# Redesigning a nanobody against bacterial inosine-5'-monophosphate dehydrogenase

The target, bacterial inosine-5'-monophosphate dehydrogenase: MMCPVCGYDNLPGEEMCASCLQPLTQLDEPQPRDPLSEALMRTEVRELRPQKPITVLPTTSVRDAIRRMVEFSIGAVLVVNESGQLVGIFSERDVLMRVVGLHEQFENLPVSLFMTPNPEGVKDDHSVLFAVHKMDAGDYRHLPVVRDCKPLGVISARDILRFITNHL

The starting nanobody, numbered sequentially along its chain: QVQLQESGGGLVQAGGSLRLSCAASGSIFSIKLVDWDRQAPGKQRELVATINNIGVTAYADSVKGRFTISRDNAKNTVYLQMNSLKPEDTAVYYCNAFIKTLSGIEGFYWGQGTQVTVSS

Backbone model:
């Protein structure tokens, strides 16, 4: 039985998904559901229309990465290698949490020092509910949308909140 | 409860080598970033070398090719191998680190420093 949240193929009769710990009994039994829960389960990530990713190389300086975030009014940039494969994410939180307290030379250092390496992402055909679970479980505010190890876009907590607001 | 302890400093003649160690102890889940800084008398503190949790490094131009930063995650220890030492390398060397604790809290920690003196 495929978990509707993460897509892991579970044995029939399992009470929880072996991969993501989603309760499967709520999916197998008749249960009252509200319209928001149903919408989250049936809506794919692509329907949020993820923003085109702003990307940088691992060798890009912190200064230039921050300039990109400011220029495009975005909270994170994706770090891709020369083959275009996603290798990291560098966010406003990384600036505040890791860069504050370093001395004046930090801005010339490469983003690969400060990025979150090998970030968890979602596919564009994953449910919005799966994306919400990923953000909550990992305390992430941005998720890359990936296909074949390459970024297609980024979704944010704000994008999720906008979707939720439109369904209240 | 996390503490950083530097060791390995001392007096060495120009051209010699030293290896500094920065050992982290306490309730450590991961050491995400470690810097070695130095401060000579009357000078501003400067970054010497840095290493993150996936082995990416950076060095000040003044030490490139002479100093090497490395880490041993099993021992929660970061090393600074200093070769071809010059009198200009004389300073107090500090380690500082961004560490995630076992409780999940992330924060900065600083050592108290170790003196390196390079005589001509």
């Amino acid at each position: 039985m495929m978990c509707p949240v993460c897509g892991y193929d579970n044995l029939p009769g399992e009470e929880m998904c072996a991969s993501c710990l989603q309760p499967l009994t709520q999916l197998d039994e008749p249960q009252p559901r509200d319209p928001l829960s149903e919408a989250l389960m049936r809506t794919e990530v692509r329907e949020l229309r993820p923003q085109k990713p702003i990307t940088v190389l691992p060798t890009t300086s912190v200064r230039d990465a921050i300039r990109r975030m400011v220029e495009f009014s975005i909270g994170a940039v994706l770090v891709v290698n020369e083959s275009g494969q996603l290798v990291g994410i560098f966010s406003e939180r990384d600036v505040l949490m890791r860069v504050v307290g370093l001395h004046e030379q930090f801005e010339n250092l490469p983003v690969s020092l400060f990025m979150t390496p090998n970030p968890e992402g979602v596919k564009d055909d994953h449910s919005v509910l799966f994306a919400v679970h990923k953000m909550d479980a990992g305390d992430y505010r941005h998720l890359p949308v990936v296909r074949d190890c390459k970024p297609l876009g980024v979704i944010s907590a704000r994008d999720i909140l906008r979707f939720i607001t439109n369904h209240l | 409860q996390v503490q950083l302890q530097e060791s390995g400093g001392g007096l060495v003649q120009a051209g010699g080598s030293l290896r500094l160690s920065c050992a982290a102890s306490g309730s450590i889940f991961s050491i995400k970033l470690v810097d070695w800084d130095r401060q000579a008398p009357g000078k501003q503190r400067e970054l010497v070398a840095t290493i993150n949790n996936i082995g990416v490094t950076a060095y000040a131009d003044s030490v490139k090719g002479r100093f090497t930063i490395s880490r041993d995650n099993a021992k929660n220890t970061v090393y600074l191998q200093m070769n071809s030492l010059k009198p200009e390398d004389t300073a107090v060397y500090y380690c500082n680190a961004f560490i995630k604790t076992l409780s999940g809290i992330e924060g900065f920690y600083w050592g108290q420093g170790t003196q390196v003196t390079v005589s001509s």

Every structure and binding outcome here comes from prediction rather than measurement.

## Asn52 to Met and Thr57 to Phe

With these two CDR2 mutations, the nanobody behaves as a severely compromised binder in prediction, compared with the starting design, our reference. The binder's Asn52 hydrogen-bonds to the backbone of target Ser112 and Leu113 and rests against Leu113, which Thr57 only grazes. Methionine cannot reproduce those bonds, a plausible cause of the drop. However, the variant cannot be placed reliably on the target, and the bulky Phe57 may contribute too.

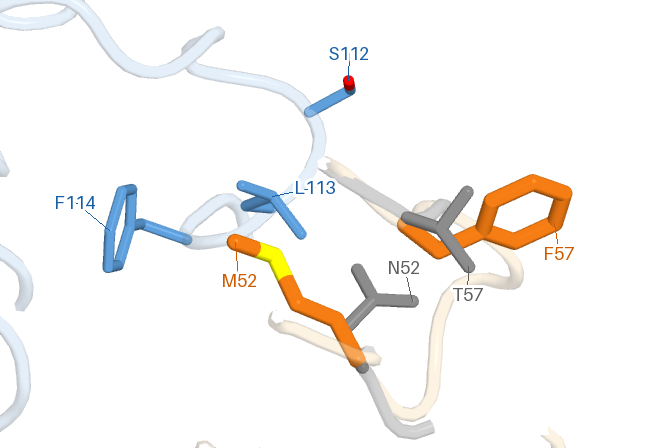
Asn52 to Met and Thr57 to Phe, overlaid on the reference pose near target Ser112, Leu113 and Phe114, with old side chains gray, new ones orange and target residues blue. Here and below, any dashes link polar atoms that lie close in one sampled model; some don't hold up in repeat predictions, and the text doesn't count them.

## Lys32 to Asp and Val56 to Leu

This pair is predicted to weaken binding. In the reference, Lys32 in CDR1 has no consistent target contact, while Val56 in CDR2 sits against target Ser112 and Leu113. The variant's binding position is uncertain. Leucine may be too long for the spot valine fills, or the charge reversal at 32 may be responsible.

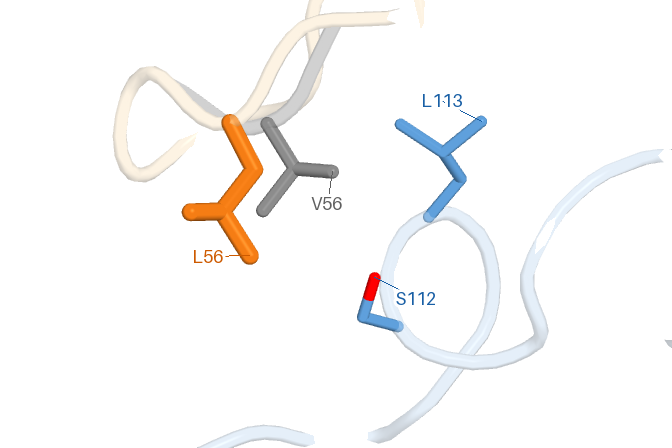
Val56 to Leu beside target Ser112 and Leu113.

## Thr50 to Lys and Ala58 to Tyr

In the modelled complex, this CDR2 variant binds far less favorably than the reference. The binder's Thr50 lies against target Leu113, and Ala58 brushes Leu109 and Leu113. No dependable pose emerges, but a long charged chain and a large ring both seem awkward replacements for small residues facing leucines.

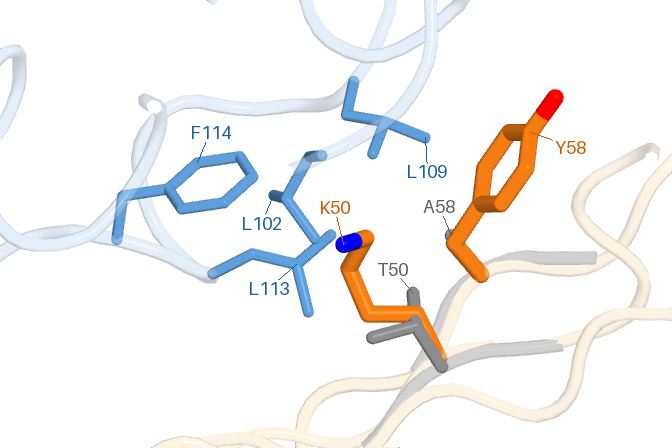
Thr50 to Lys and Ala58 to Tyr, overlaid on the reference pose near target Leu102, Leu109, Leu113 and Phe114.

## Asp35 to Ser and Asn52 to Ser

Benchmarked against the reference, this design ranks much lower for predicted binding, and its placement is unresolved. Asp35 in CDR1 has only a glancing contact with target His103. Serine at binder position 52 can form hydrogen bonds, but it may be too short to reach the target backbone as asparagine does. Both replacements of Asn52 have fared badly, though each came with another mutation.

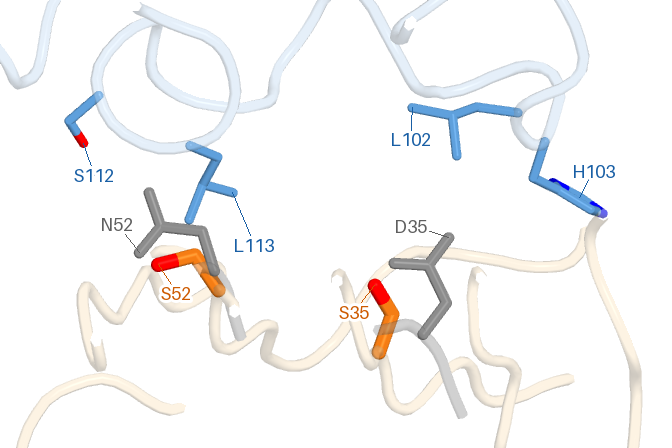
Asn52 to Ser and Asp35 to Ser with target Leu102, His103, Ser112 and Leu113.

## Asp35 to Asn and Val56 to Phe

If the binder takes on these mutations, its engagement with the target will likely be impaired. Asn35 removes a negative charge near target His103, and Phe56 puts a ring where valine meets target Ser112 and Leu113. Without a trustworthy pose, crowding at 56 is only a guess, though it agrees with the leucine result.

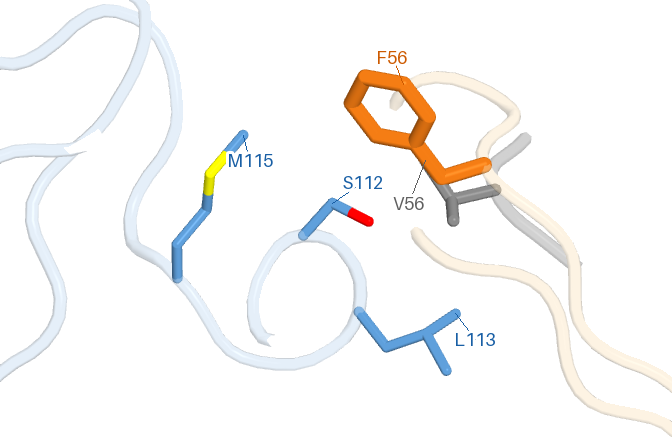
Val56 to Phe near target Ser112, Leu113 and Met115.

## Asn53 to Asp and Ala58 to Gly

These CDR2 mutations leave the binder's predicted hold much looser than the reference's. Asn53 only skims target Pro117, and Ala58 only skims target Leu109 and Leu113. Such light contacts do not explain so large a loss, and the variant has no reliable pose to inspect. Glycine's extra flexibility and the new negative charge are both possible causes.

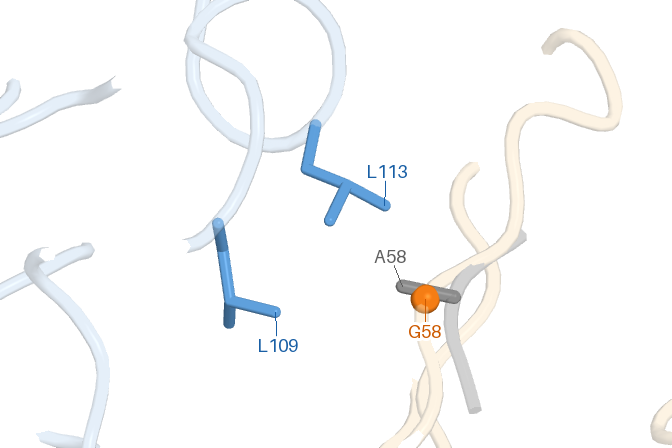
Ala58 to Gly beside target Leu109 and Leu113.

## Leu33 to Phe and Val56 to Lys

This variant behaves as a badly compromised binder in the model, with no clear docking position. In the reference, Leu33 in CDR1 leans on target Phe114, and Val56 on target Ser112 and Leu113. Added bulk at either site could disturb the fit. All three longer replacements for Val56 have now appeared in poorer designs, which suggests a preference for a compact side chain.

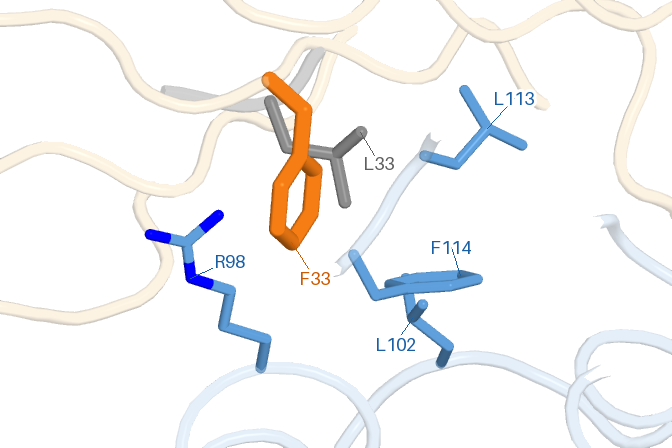
Leu33 to Phe, overlaid on the reference pose near target Arg98, Leu102, Leu113 and Phe114.

## Ser30 to Glu and Asn53 to Gln

Together, these mutations greatly strengthen predicted binding. Position 30 in CDR1 has no lasting target contact before or after. Where Asn53 only skimmed target Pro117, Gln53 settles against it and hydrogen-bonds to target Arg98. The binder's Lys32 also gains contact with that arginine, and its Phe108 with target Leu102.

Glutamine carries the same amide as asparagine on a chain one carbon longer, so extra reach is a reasonable explanation, although Glu30 may help indirectly. Both mutations carry forward into the new reference.

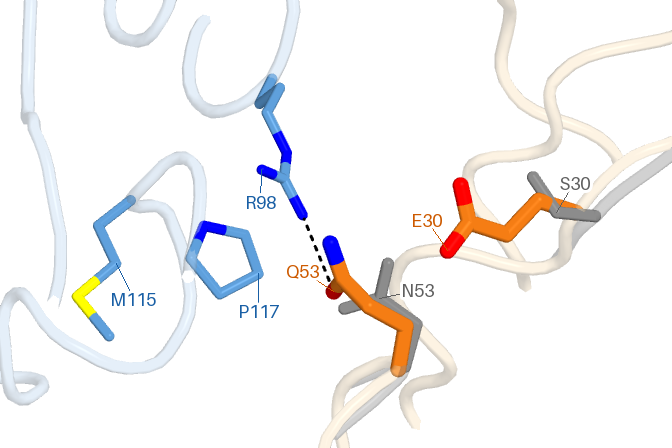
Asn53 to Gln and Ser30 to Glu with target Arg98, Met115 and Pro117.

## Thr57 to Ile and Phe108 to His

In the computed complex, this variant binds more favorably than the reference. Ile57 grazes target Leu113 just as threonine did. In CDR3, Phe108 lay against target Arg98 and Leu102, whereas His108 gives up that packing and hydrogen-bonds to the backbone of target Met97. The binder's Lys32 also loses its contact with target Arg98.

Histidine keeps a flat ring while adding polar nitrogens, and the new bond may outweigh the lost packing, though Ile57 could share the credit. This design becomes the reference.

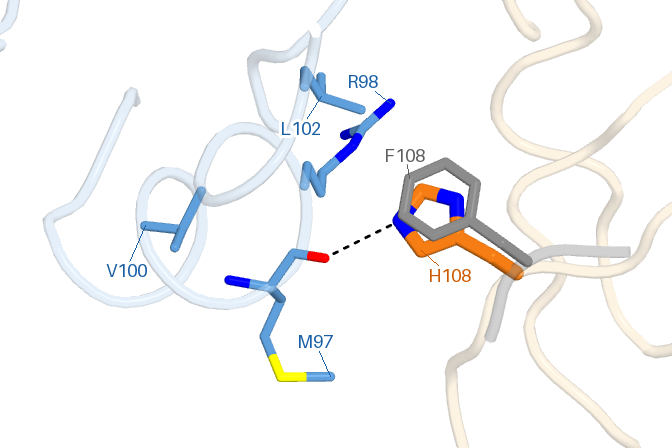
Phe108 to His near target Met97, Arg98, Val100 and Leu102.

## Thr50 to Val and Gly55 to Asp

Set against the reference, this CDR2 variant ranks higher for predicted binding. Val50 contacts target Leu113 as threonine did, but swaps a hydroxyl for a methyl, which should suit a nonpolar neighbor. Neither glycine nor aspartate at 55 makes a steady target contact. Elsewhere, the binder's His108 gains packing against target Leu102. The two mutations' contributions cannot be separated, and both join the reference.

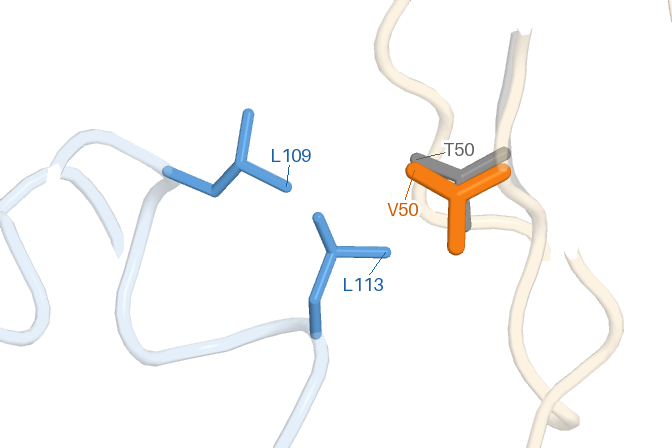
Thr50 to Val beside target Leu109 and Leu113.

## Val50 to Thr and His108 to Arg

With these mutations, engagement with the target is expected to be impaired. The restored Thr50 still touches target Leu113, but the binder's Leu33 loses the contact it has with that leucine in the reference. Arg108 stays against target Leu102, while its hydrogen bond goes to the backbone of target Arg98 instead of Met97. That bond may be a poorer substitute, or the more polar residue at 50 may account for the decline.

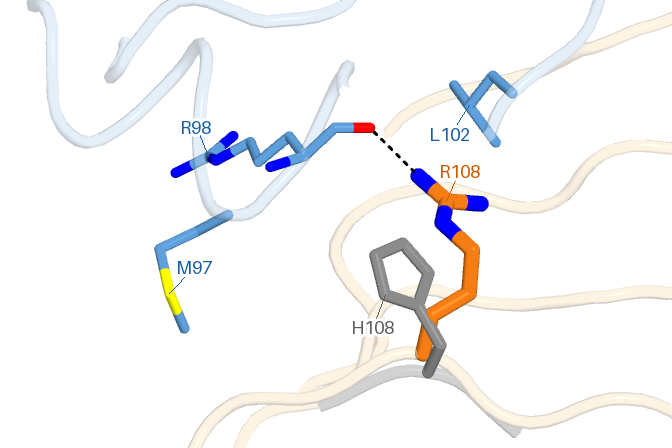
His108 to Arg with target Met97, Arg98 and Leu102.

## Val50 to Thr and His108 to Pro

This pair leaves the modelled hold on the target far looser than the reference's. Thr50 again touches target Leu113, and the binder's Leu33 again loses it. Pro108 keeps neither the bond to target Met97 nor the contact with Leu102, and the binder's framework Leu47 loses its packing with target Gln105 and Phe106.

Only position 108 differs from the previous design, so the extra penalty belongs to proline. It cannot donate a hydrogen bond, and its rigid ring may also distort CDR3.

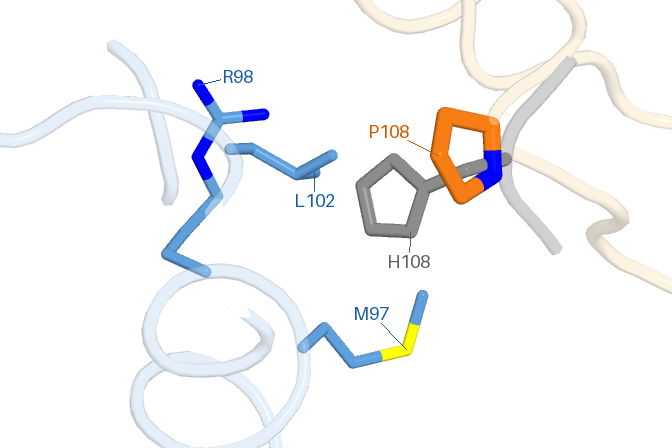
His108 to Pro with target Met97, Arg98 and Leu102.

## Ala58 to Asn and Phe98 to Trp

In prediction, this variant behaves as a weaker binder than the reference. Asn58 makes fuller contact with target Leu109 than alanine did, and Trp98 in CDR3 lies against target Met97 and Arg98, as phenylalanine does. The losses are elsewhere: the salt bridge from binder Glu106 to target Arg93 disappears, as does the bond from binder His108 to the target Met97 backbone. The larger ring may nudge CDR3 out of position, a reminder to look beyond the mutated residue.

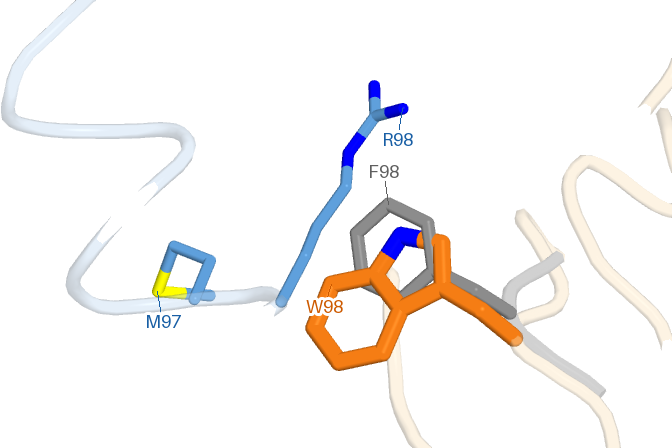
Phe98 to Trp beside target Met97 and Arg98.

## Ile57 to Thr and Phe98 to Asp

These mutations sharply weaken predicted binding. Position 57 keeps its faint touch on target Leu113. The binder's Asp98 stays against target Arg98 and forms a salt bridge with it, but no longer packs with Met97. The binder's Leu47 also loses its packing with target Gln105, and His108 with target Leu102. An exposed charge pair probably cannot repay the loss of a ring covering nonpolar surface, although reverting 57 may cost something too.

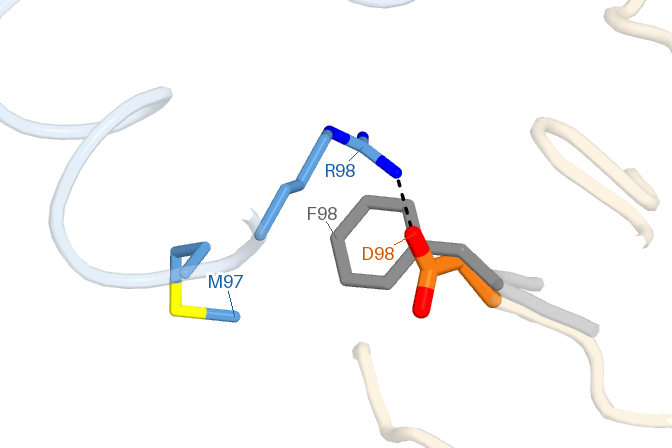
Phe98 to Asp beside target Met97 and Arg98.

## Leu33 to Ile and Glu106 to Asp

In the predicted complex, this variant binds less favorably than the reference. Ile33 retains leucine's contacts with target Leu113 and Phe114. In CDR3, Asp106 only brushes target Arg93 and Met97, and glutamate's salt bridge to Arg93 is gone, presumably because aspartate is one carbon shorter. The binder's Lys32 also comes close to the like-charged target Arg98, and Leu47 loses its packing with target Gln105. Either mutation could contribute to these shifts.

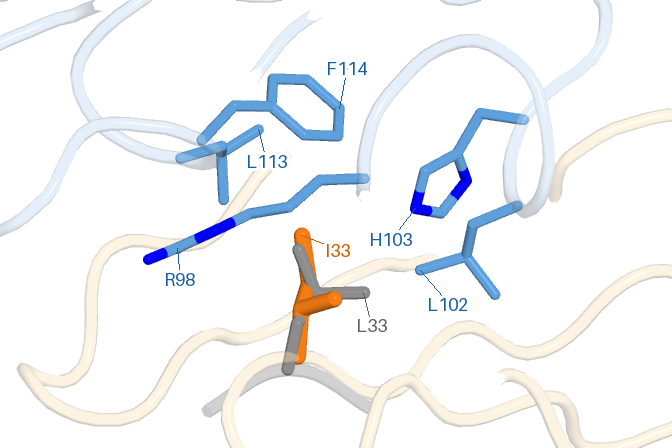
Leu33 to Ile near target Arg98, Leu102, His103, Leu113 and Phe114.

## Ile54 to Val and Phe98 to Arg

Compared with the reference, this design ranks far lower for computed binding. Val54 in CDR2 keeps isoleucine's contact with target Pro117. The binder's new Arg98 hydrogen-bonds to the backbone of target Met97 and Arg98 and lies against the latter, but gives up packing with Met97. Binder Leu47 gains contact with target Leu109, while Leu33 loses target Leu113 and His108 loses its packing with target Leu102. As with aspartate, new polar contacts seem a poor trade for the phenyl ring, though Val54's part is unknown.

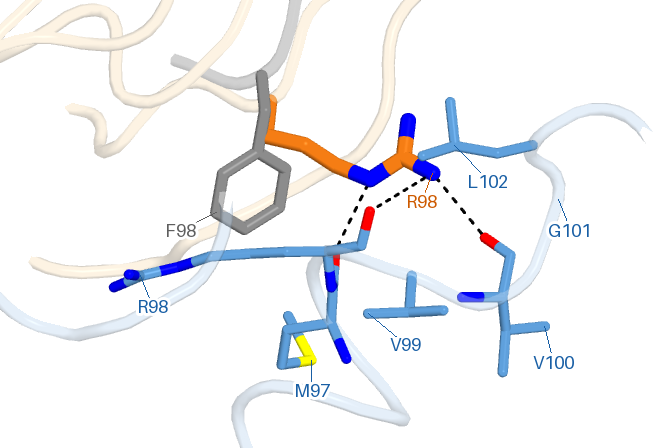
Phe98 to Arg near target Met97, Arg98, Val99, Val100, Gly101 and Leu102.

## The final design

The best design overall carries Ser30 to Glu, Thr50 to Val, Asn53 to Gln, Gly55 to Asp, Thr57 to Ile and Phe108 to His. It is predicted to bind far better than the starting nanobody, with a confidently modelled interface.

Its sequence: QVQLQESGGGLVQAGGSLRLSCAASGSIFEIKLVDWDRQAPGKQRELVAVINQIDVIAYADSVKGRFTISRDNAKNTVYLQMNSLKPEDTAVYYCNAFIKTLSGIEGHYWGQGTQVTVSS

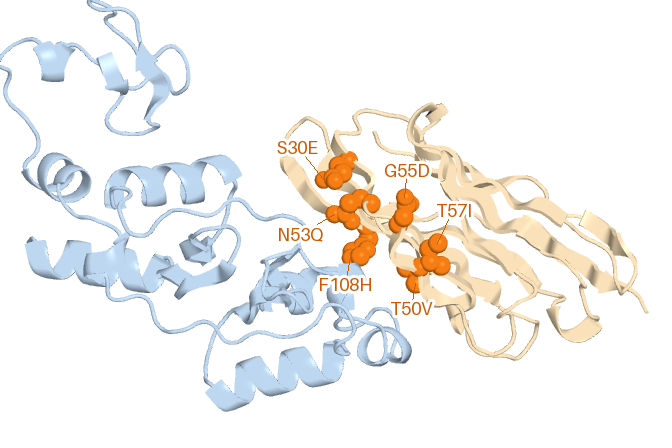
The final complex, with the target pale blue, the binder pale orange and side chains that differ from the start as orange spheres.

## What this target wants from a binder

The predictions favor modestly sized nonpolar side chains around target Leu113 and Phe114, supplied by the binder's Leu33, Val50 and Val56, with Asn52 bonding to the backbone of target Ser112 and Leu113. Binder Gln53 and Ile54 cover target Pro117, although Gln53's earlier bond to target Arg98 is not evident in the final model. Binder Asp35 and Asp37 hydrogen-bond to target His103, while Leu47 lies against target His103, Gln105 and Phe106.

In CDR3, the models favor phenylalanine at 98 against target Met97 and Arg98, and glutamate at 106, long enough to reach target Arg93. Histidine at 108 bonds to the target Met97 backbone while touching Leu102.

The predictions argue against replacing Asn52, lengthening 56, putting lysine at 50, placing a charge or larger ring at 98, shortening 106, or putting proline at 108. Since mutations came in pairs, most of these preferences are inferences, but they suggest keeping the nonpolar fit intact and adding polar contacts only where they do not disrupt it.